The target is a nucleoside deaminase from Gammaproteobacteria.

Target sequence: MHEQYMKIALEEAKKAFELGNLPIGCCIVLNGEVIARAHNLVDTNQSDLLHAELTAIRSCENLLFKNKRQATLYSTLEPCSMCAGAFVSASIGQLVYAADDNFVGSIALLKQNRYYDERLNVVTGICKEESQQLLNEYVELHKGRAHLSSKAT

Starting minibinder sequence: MSDDEELERLKRANRRLYRRALALLREPGQGGKDSPAFKAVRREVQRSSEAMQAAAERVRRRERQ

Here is the predicted structure of the unmutated complex.
Amino acid sequence: MHEQYMKIALEEAKKAFELGNLPIGCCIVLNGEVIARAHNLVDTNQSDLLHAELTAIRSCENLLFKNKRQATLYSTLEPCSMCAGAFVSASIGQLVYAADDNFVGSIALLKQNRYYDERLNVVTGICKEESQQLLNEYVELHKGRAHLSSKAT
Amino acid sequence: MSDDEELERLKRANRRLYRRALALLREPGQGGKDSPAFKAVRREVQRSSEAMQAAAERVRRRERQ
């Protein structure tokens, strides 16, 4: 059931949040087993590449290579183009995500290219409200940072 | 105390402040995001996060050397 696995991704999102990162989490499932789980570490590690999705994919590359198009990736937020590209390159069979990302979400854009359209098998909206609540809480906790961030540079 | 030990201590303190801020934000009938208690803890979260990031930067700088 997609919801059960999305709840695991949401547990990862909560871990990221408590460490000050965007509350984004991910898990990868193969044959009914969770073979990877990860969360956003961008602020913790000061690395713009440490997205939940990419971290999870990298941690189980060998299993994905041997089981092409058989795994499902669950993400609490629509992936950016980097992570959607990694999903396609790693031959993951299905992408399930909870909340849309109207700023850097990439799925509609990438599907304009036939290669990606054929490979992006997407289900969206699973646990959307719970994911969106975490994102809204993150924004609220960081409200006012814009006044200070304009002075930090 | 090493920079690594200090970073771990600051991470734990930061996590506790985030949990407190979220509890205040979610509290029914307390004004939520507009409550003075929430706003005060949000400022503590900001200061705690800055200290944690400075400590993390010191650790990363040593690891690159």

All structures here are generated by a model, and every effect on binding is a prediction from those structures, not a measurement.

Round 1 introduces R15K/R42F into the starting design, the initial reference, and is expected to hurt binding severely. In the reference, binder Arg15 rests against target Glu18, while Arg42 forms a salt bridge with target Glu140, hydrogen-bonds to its backbone and touches Leu141. Phenylalanine can make neither polar interaction, which may explain the loss. The variant cannot be placed reliably on the target, however, so its contacts are unknown. The reference is kept.

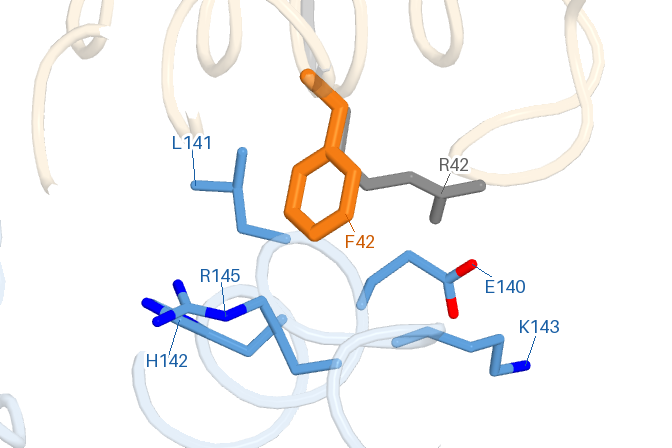
R42F overlaid on the reference pose near target Glu140, Leu141 and Lys143, with the old side chain gray, the new one orange and target residues blue. Here and below, any dashes link polar atoms that lie close in one sampled model; some don't hold up in repeat predictions, and the text doesn't count them.

In round 2, L22V/K33R is expected to make little difference, and the reference stays. Leu22, in the binder's first helix, spans target Phe17, Glu137 and Leu141, whereas the shorter valine reaches only Phe17. Arg33, in the binder's loop, gains a salt bridge to target Glu140 as Arg42 loses its own. Binder Lys11 and Met52 also pick up target Leu19, so gains and losses may cancel.

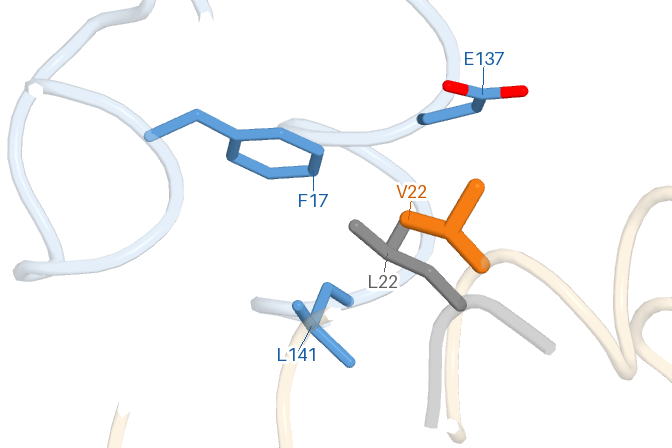
L22V beside target Phe17, Glu137 and Leu141.

Round 3 tests A21L/F38M, which is expected to hurt greatly and is discarded. Binder Ala21 and Phe38 approach target Leu141 from different helices, and Phe38 also lies against Glu140. A larger side chain at 21 and a flexible one replacing the ring at 38 could disturb this shared packing, but the variant has no dependable placement from which to judge.

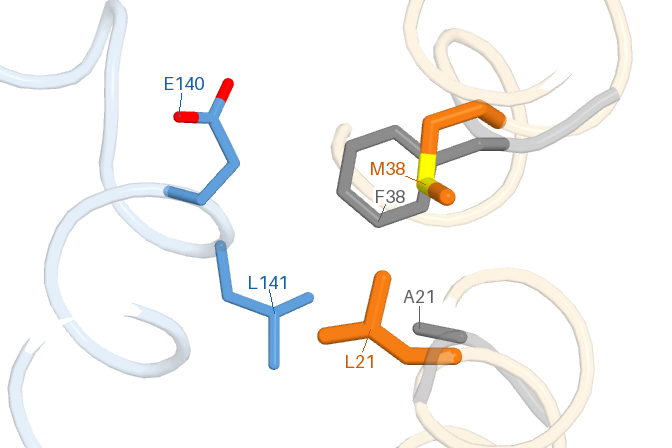
A21L and F38M overlaid on the reference pose near target Glu140 and Leu141.

L22R/R42E, in round 4, is expected to hurt and is not retained. Binder Arg22 keeps the contact with target Phe17 and forms a salt bridge with Glu137, but gives up Leu141. Binder Glu42 only grazes target Glu140 and Leu141, without the salt bridge or backbone hydrogen bond of the arginine, and Phe38 also loses Glu140. The new ion pair apparently does not compensate for loosening this end of the interface.

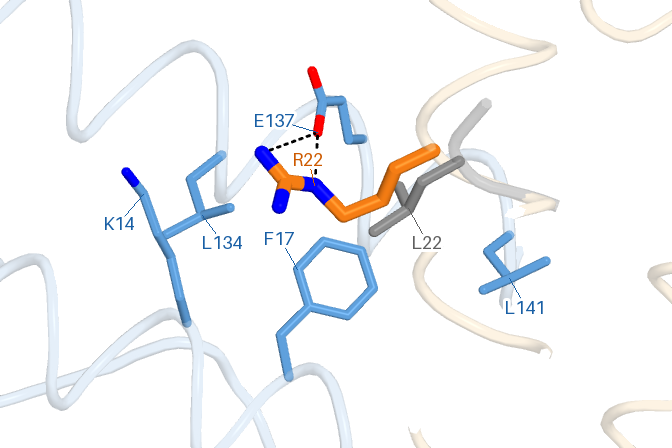
L22R among target Phe17, Leu134, Glu137 and Leu141.

Round 5 makes L22D/E57A. The pair is expected to hurt substantially, and the reference is unchanged. Binder Glu57 has only marginal contact with target Gln46, so suspicion falls on position 22, where aspartate would bring a negative charge next to target Glu137 and the nonpolar Phe17 and Leu141. This remains an inference, since the model finds no reliable arrangement for the complex.

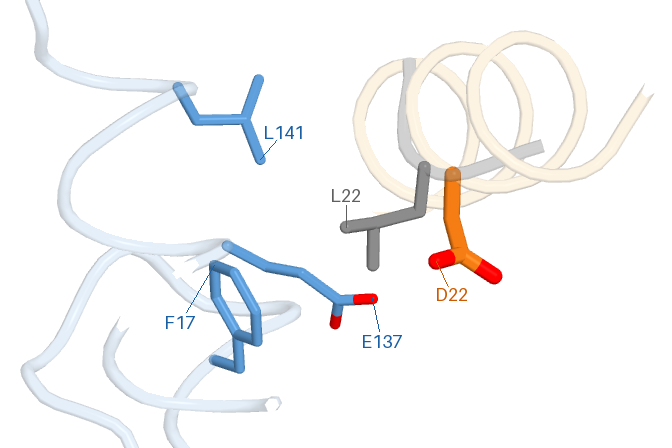
L22D overlaid on the reference pose near target Phe17, Glu137 and Leu141.

In round 6, Q46H/S49F is expected to help, and the variant becomes the reference. Both positions lie in the binder's second helix. His46 still lies against target Arg145 but exchanges the glutamine's hydrogen bond to that residue for one to the backbone of Leu141. Where Ser49 had no stable contact, Phe49 reaches target Leu19, Gly20, Asp43 and Arg145. Binder Lys11 and Arg15 also gain target Leu19, and Val45 gains Leu141. The broader interface plausibly accounts for the improvement, though the share of each substitution is unknown.

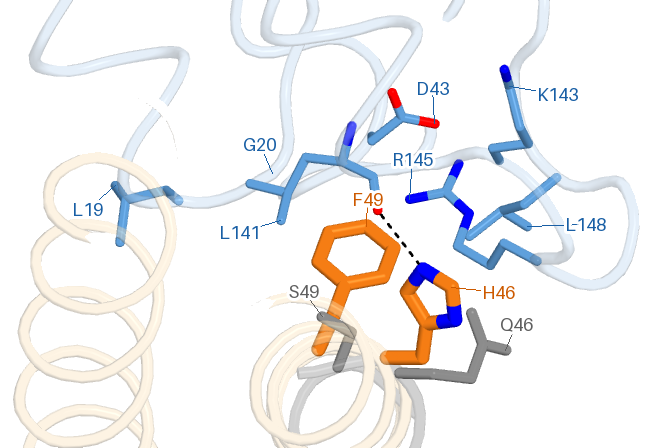
Q46H and S49F with target Leu19, Gly20, Asp43, Leu141 and Arg145.

Round 7 examines F49Q/E50R, which is expected neither to help nor to hurt appreciably and is not adopted. Binder Gln49 replaces the ring's broad packing with a hydrogen bond to the backbone of target Leu19, while Arg15 loses touch with that leucine. Position 50 has no lasting target contact as either glutamate or arginine. A well-placed polar group therefore seems able to stand in for the ring at 49.

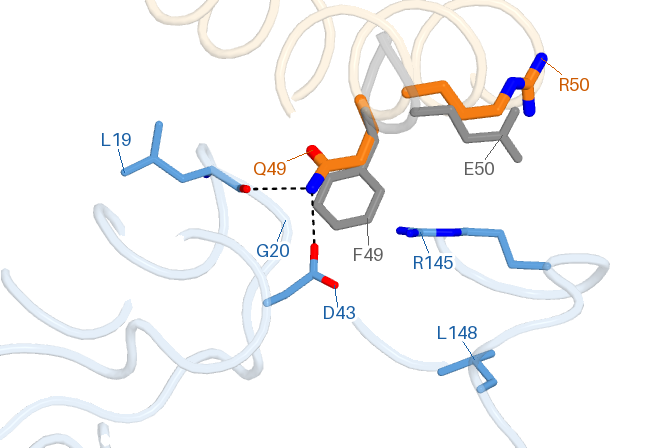
F49Q and E50R near target Leu19, Gly20, Asp43 and Arg145.

R19K/V45I follows in round 8 and is expected to hurt, so the reference stands. Binder Arg19 lies along target Glu18 and forms a salt bridge with it, but lysine, despite its matching charge, holds no stable contact. Arginine's longer reach and broad guanidinium group may be what is needed. Binder Ile45 only brushes target Leu141, against which the smaller valine packed, and Arg15 loses target Leu19.

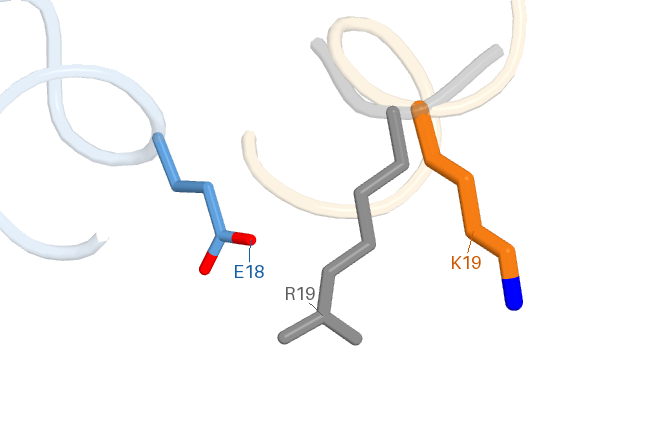
R19K opposite target Glu18.

Round 9 combines L25F/Q53E, a pair expected to hurt considerably and therefore dropped. Binder Phe25 meets the same target residues as the leucine, Glu137 and Glu140. Glu53 loses the glutamine's hydrogen bond to the backbone of target Asp43 and only skims Ser149; a carboxylate cannot donate a hydrogen bond and may be repelled by the aspartate. Binder Lys11 and Phe49 also leave target Leu19, and Ala21 leaves Leu141, suggesting a wider shift.

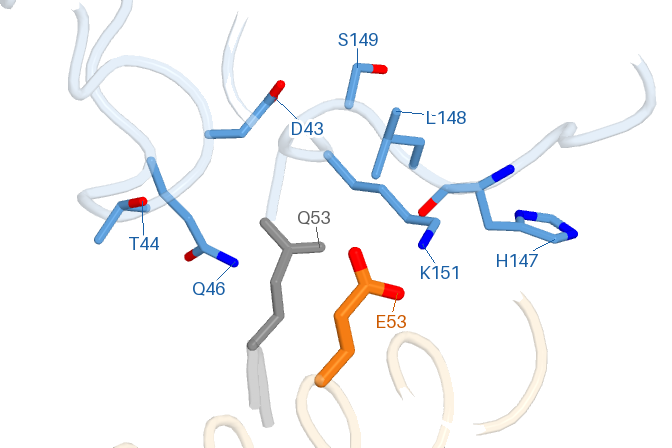
Q53E near target Asp43, Gln46 and Ser149.

In round 10, Y18W/F38N is expected to hurt heavily and is set aside. Binder Tyr18 sits among target Phe17, Glu18, Gly20, Leu141 and His142, with a hydrogen bond to the histidine. Tryptophan may be too large for that space, and asparagine at 38 removes a nonpolar partner of target Leu141. The variant's position on the target is too uncertain to confirm either explanation.

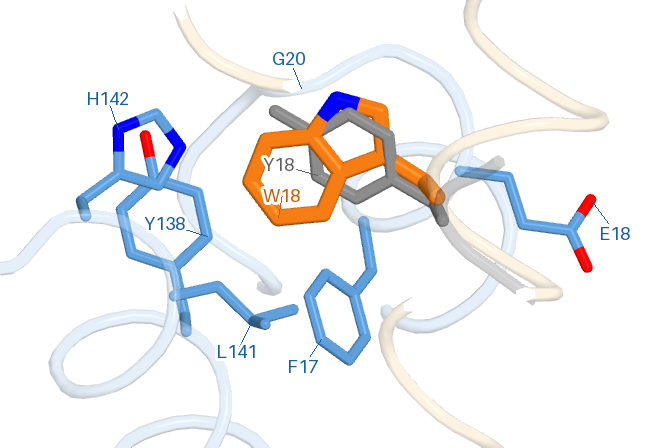
Y18W with target Phe17, Glu18, Gly20, Leu141 and His142.

Round 11 pairs K33R/R42Y and is expected to hurt sharply, leaving the reference in place. No trustworthy complex emerges. In the reference, binder Lys33 touches target Glu140, and Arg42 hydrogen-bonds to the Glu140 backbone while lying against Leu141. Because K33R was part of a neutral variant in round 2, the tyrosine is the likelier cause, consistent with the other replacements of Arg42.

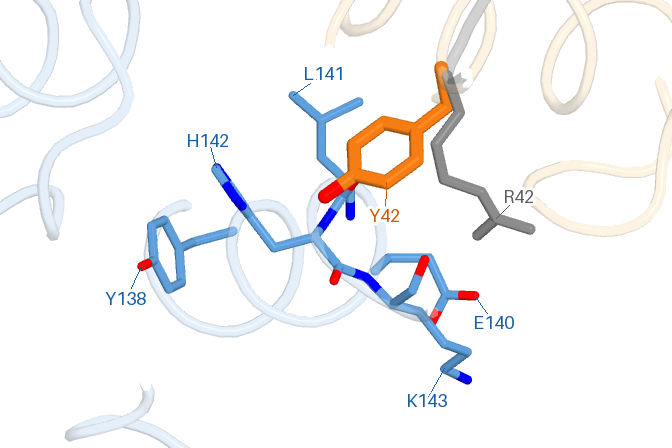
R42Y overlaid on the reference pose near target Glu140, Leu141 and His142.

Round 12 introduces Y18A/F49Q, which is expected to help greatly and becomes the new reference. Binder Ala18 keeps contact with target Phe17 and Glu18 but gives up Gly20, Leu141 and the hydrogen bond to His142. Gln49 hydrogen-bonds to the backbone of target Leu19 and lies against Arg145, and binder Leu22 now reaches target Leu134. F49Q was part of a neutral pair in round 7, which points to Y18A or to the combination. The contacts alone do not explain so large a gain. One possibility is that the tyrosine, although well connected, held the first helix away from a better fit.

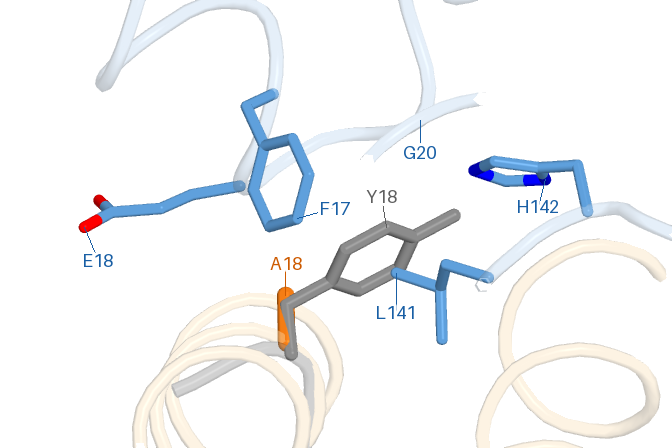
Y18A with target Phe17, Glu18, Gly20, Leu141 and His142.

L22F/V45L, tested in round 13, is expected to hurt markedly and is not kept. Binder Phe22 touches target Phe17, Leu134 and Glu137 just as the leucine did, and Leu45 still meets target Leu141. Elsewhere, binder Ala18 loses target Phe17 and Met52 loses Leu19. The larger side chains may act as spacers, pushing their neighbors off the target without finding new partners.

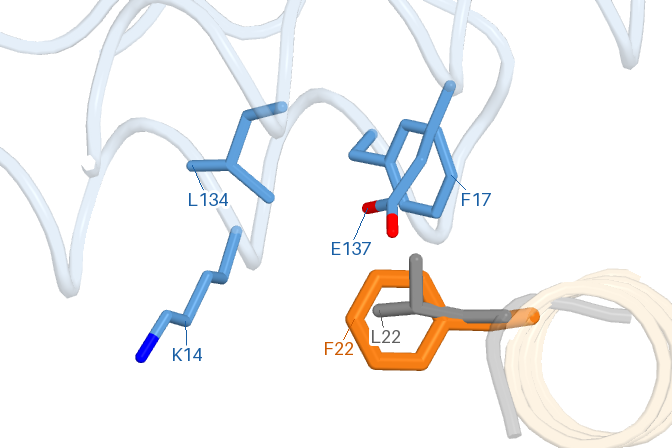
L22F among target Phe17, Leu134 and Glu137.

In round 14, A18V/E57K is expected to hurt, and the reference is retained. Binder Val18 adds target Leu141 to the alanine's contacts, and Gln49 gains a hydrogen bond to target His142. However, binder Arg15, Ala21 and Leu22 lose target Leu19, Leu141 and Leu134, respectively. Position 57 goes from slight contact with target Gln46 to none that persists. The pattern supports the idea that extra bulk at 18 displaces the rest of the first helix.

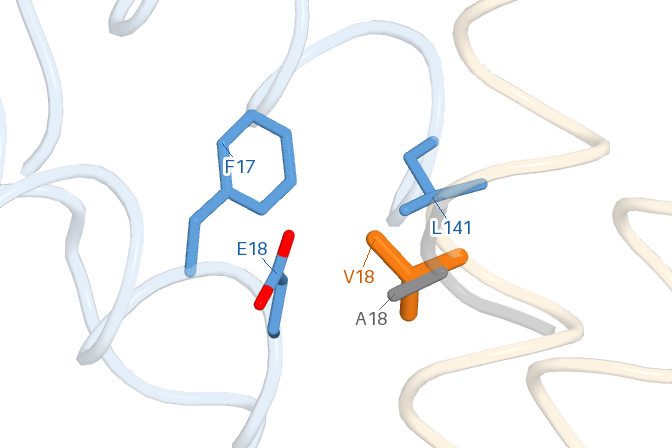
A18V beside target Phe17, Glu18 and Leu141.

Round 15 applies R15Q/R19G, which is expected to hurt and is not carried forward. Binder Gln15 preserves the arginine's packing against target Glu18 and Leu19, but Gly19 has no side chain with which to form the salt bridge to Glu18. Binder Ala21 and Met52 also lose target Leu141 and Leu19, respectively. The missing ion pair is a likely cause, and glycine may additionally destabilize the helix.

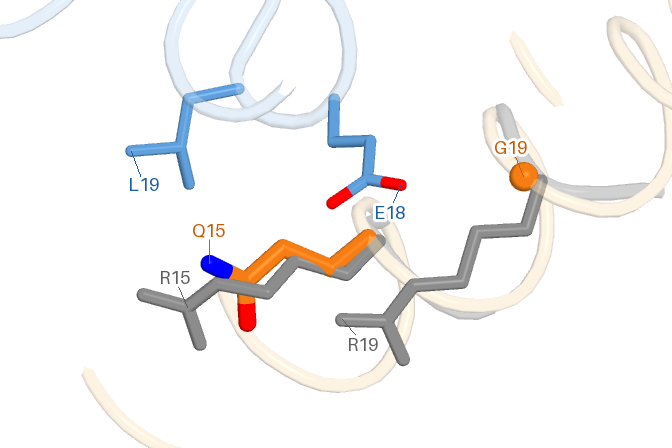
R15Q and R19G opposite target Glu18 and Leu19.

Round 16 tests R15H/L25R. These substitutions are expected to hurt severely, and the reference stays. Binder Arg15 had lain against target Glu18 and Leu19, and Leu25 against Glu137. An arginine at 25 might seem suited to that glutamate, but the variant cannot be positioned with confidence. The contacts do not explain the result or show which substitution is responsible.

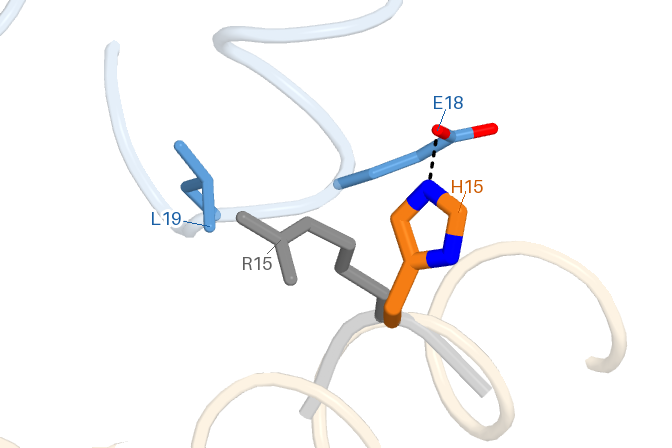
R15H with target Glu18 and Leu19.

In round 17, R19L/K33N is expected to hurt substantially and is discarded. Binder Leu19 still touches target Glu18 but cannot form a salt bridge. Binder Asn33 hydrogen-bonds to target Glu140 and removes a positive charge from near Lys143, while Leu25 gains Glu140 and Arg60 gains a hydrogen bond to the backbone of target Thr44. That these apparent gains do not rescue the variant again suggests that the salt bridge from binder Arg19 matters.

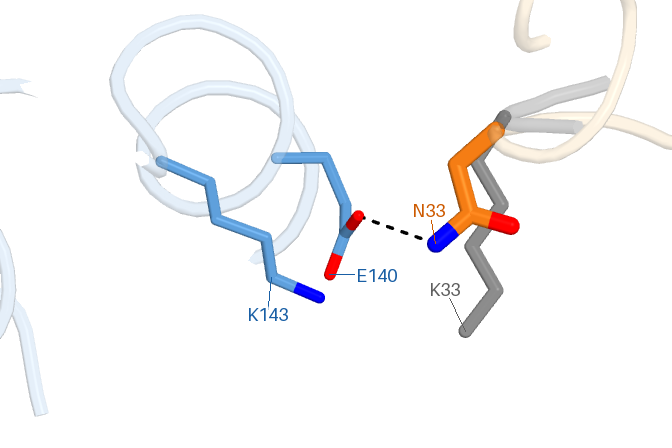
K33N beside target Glu140 and Lys143.

With L22A/Q53R, round 18 is expected to hurt greatly, so the reference holds. Binder Ala22 reaches only target Phe17, losing Leu134 and Glu137. Gln53 sits at the very edge of the interface in this reference; arginine there forms a salt bridge with target Asp43 but comes close to the like-charged Arg145. Binder Gln49 loses Arg145 and Ala21 loses Leu141, while Gln49 and Arg60 find new hydrogen-bond partners. Reduced packing and charge repulsion could both contribute.

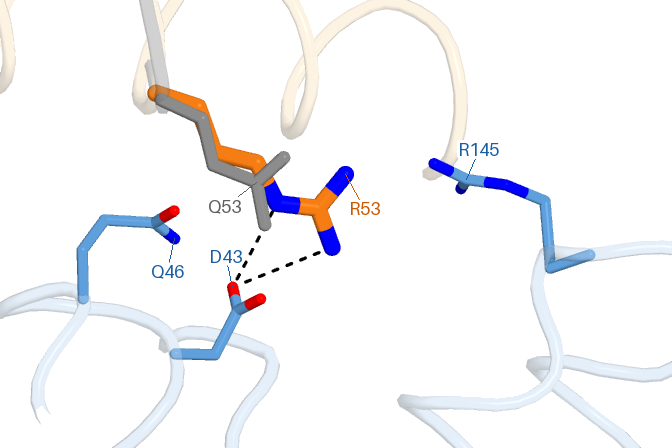
Q53R among target Asp43, Gln46 and Arg145.

Round 19 makes R19E/R26V, which is expected to hurt strongly and is not adopted. Binder Glu19 turns the salt bridge with target Glu18 into an encounter between like charges, and Val26 scarcely reaches target Glu137, with which Arg26 formed a salt bridge. Binder Ala18 also loses target Phe17 and Glu18, and Arg15 loses Leu19. Without these electrostatic anchors, the first helix appears to sit less closely on the target.

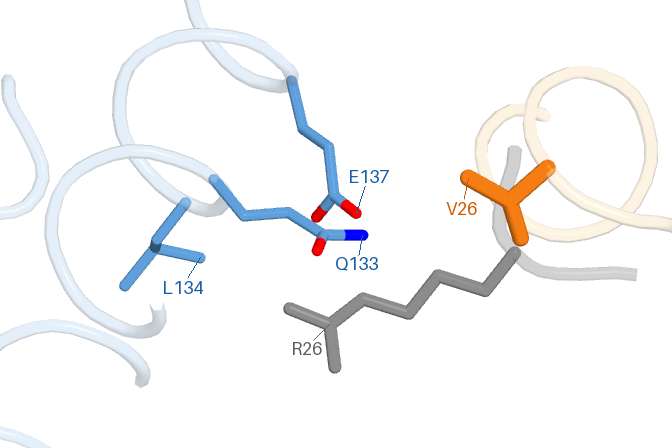
R26V near target Gln133, Leu134 and Glu137.

The best design overall is the reference from round 12, which differs from the start by Y18A/Q46H/S49Q. It is predicted to bind much better than the starting design, and its interface is modelled with confidence.

Final minibinder sequence: MSDDEELERLKRANRRLARRALALLREPGQGGKDSPAFKAVRREVHRSQEAMQAAAERVRRRERQ

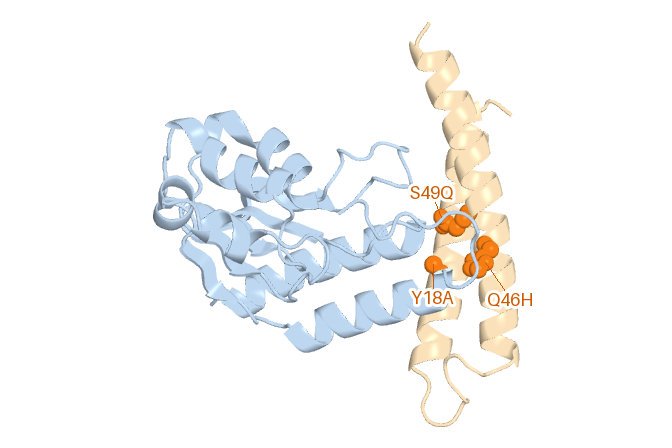
The final complex, with the target pale blue, the binder pale orange and side chains that differ from the start as orange spheres.

For this target, the predictions favor a binder that covers the nonpolar Phe17, Leu19, Leu134 and Leu141 with closely fitting side chains and meets the surrounding glutamates with arginines. Because substitutions were made in pairs, the preferences at individual positions are inferences. In the binder's first helix, they are alanine at 18 against target Phe17 and Glu18, alanine at 21 against Leu141, and a medium aliphatic residue at 22, where leucine is retained and valine seems tolerated. Arg19 and Arg26 supply salt bridges to target Glu18 and Glu137, and every variant replacing Arg19, even with lysine, is expected to bind less well. In the second helix, Phe38, Arg42 and Val45 surround target Leu141, while Arg42, His46 and Gln49 hydrogen-bond to the backbones of target Glu140, Leu141 and Leu19, respectively.

The predictions disfavor added bulk at binder positions 18, 21 and 45, a charged, aromatic or very small residue at 22, loss of the ring at 38, an aromatic or acidic residue at 42, and either charge at 53, between target Asp43 and Arg145. They favor a close fit of the helices as a whole over extra contacts won by one side chain at its neighbors' expense.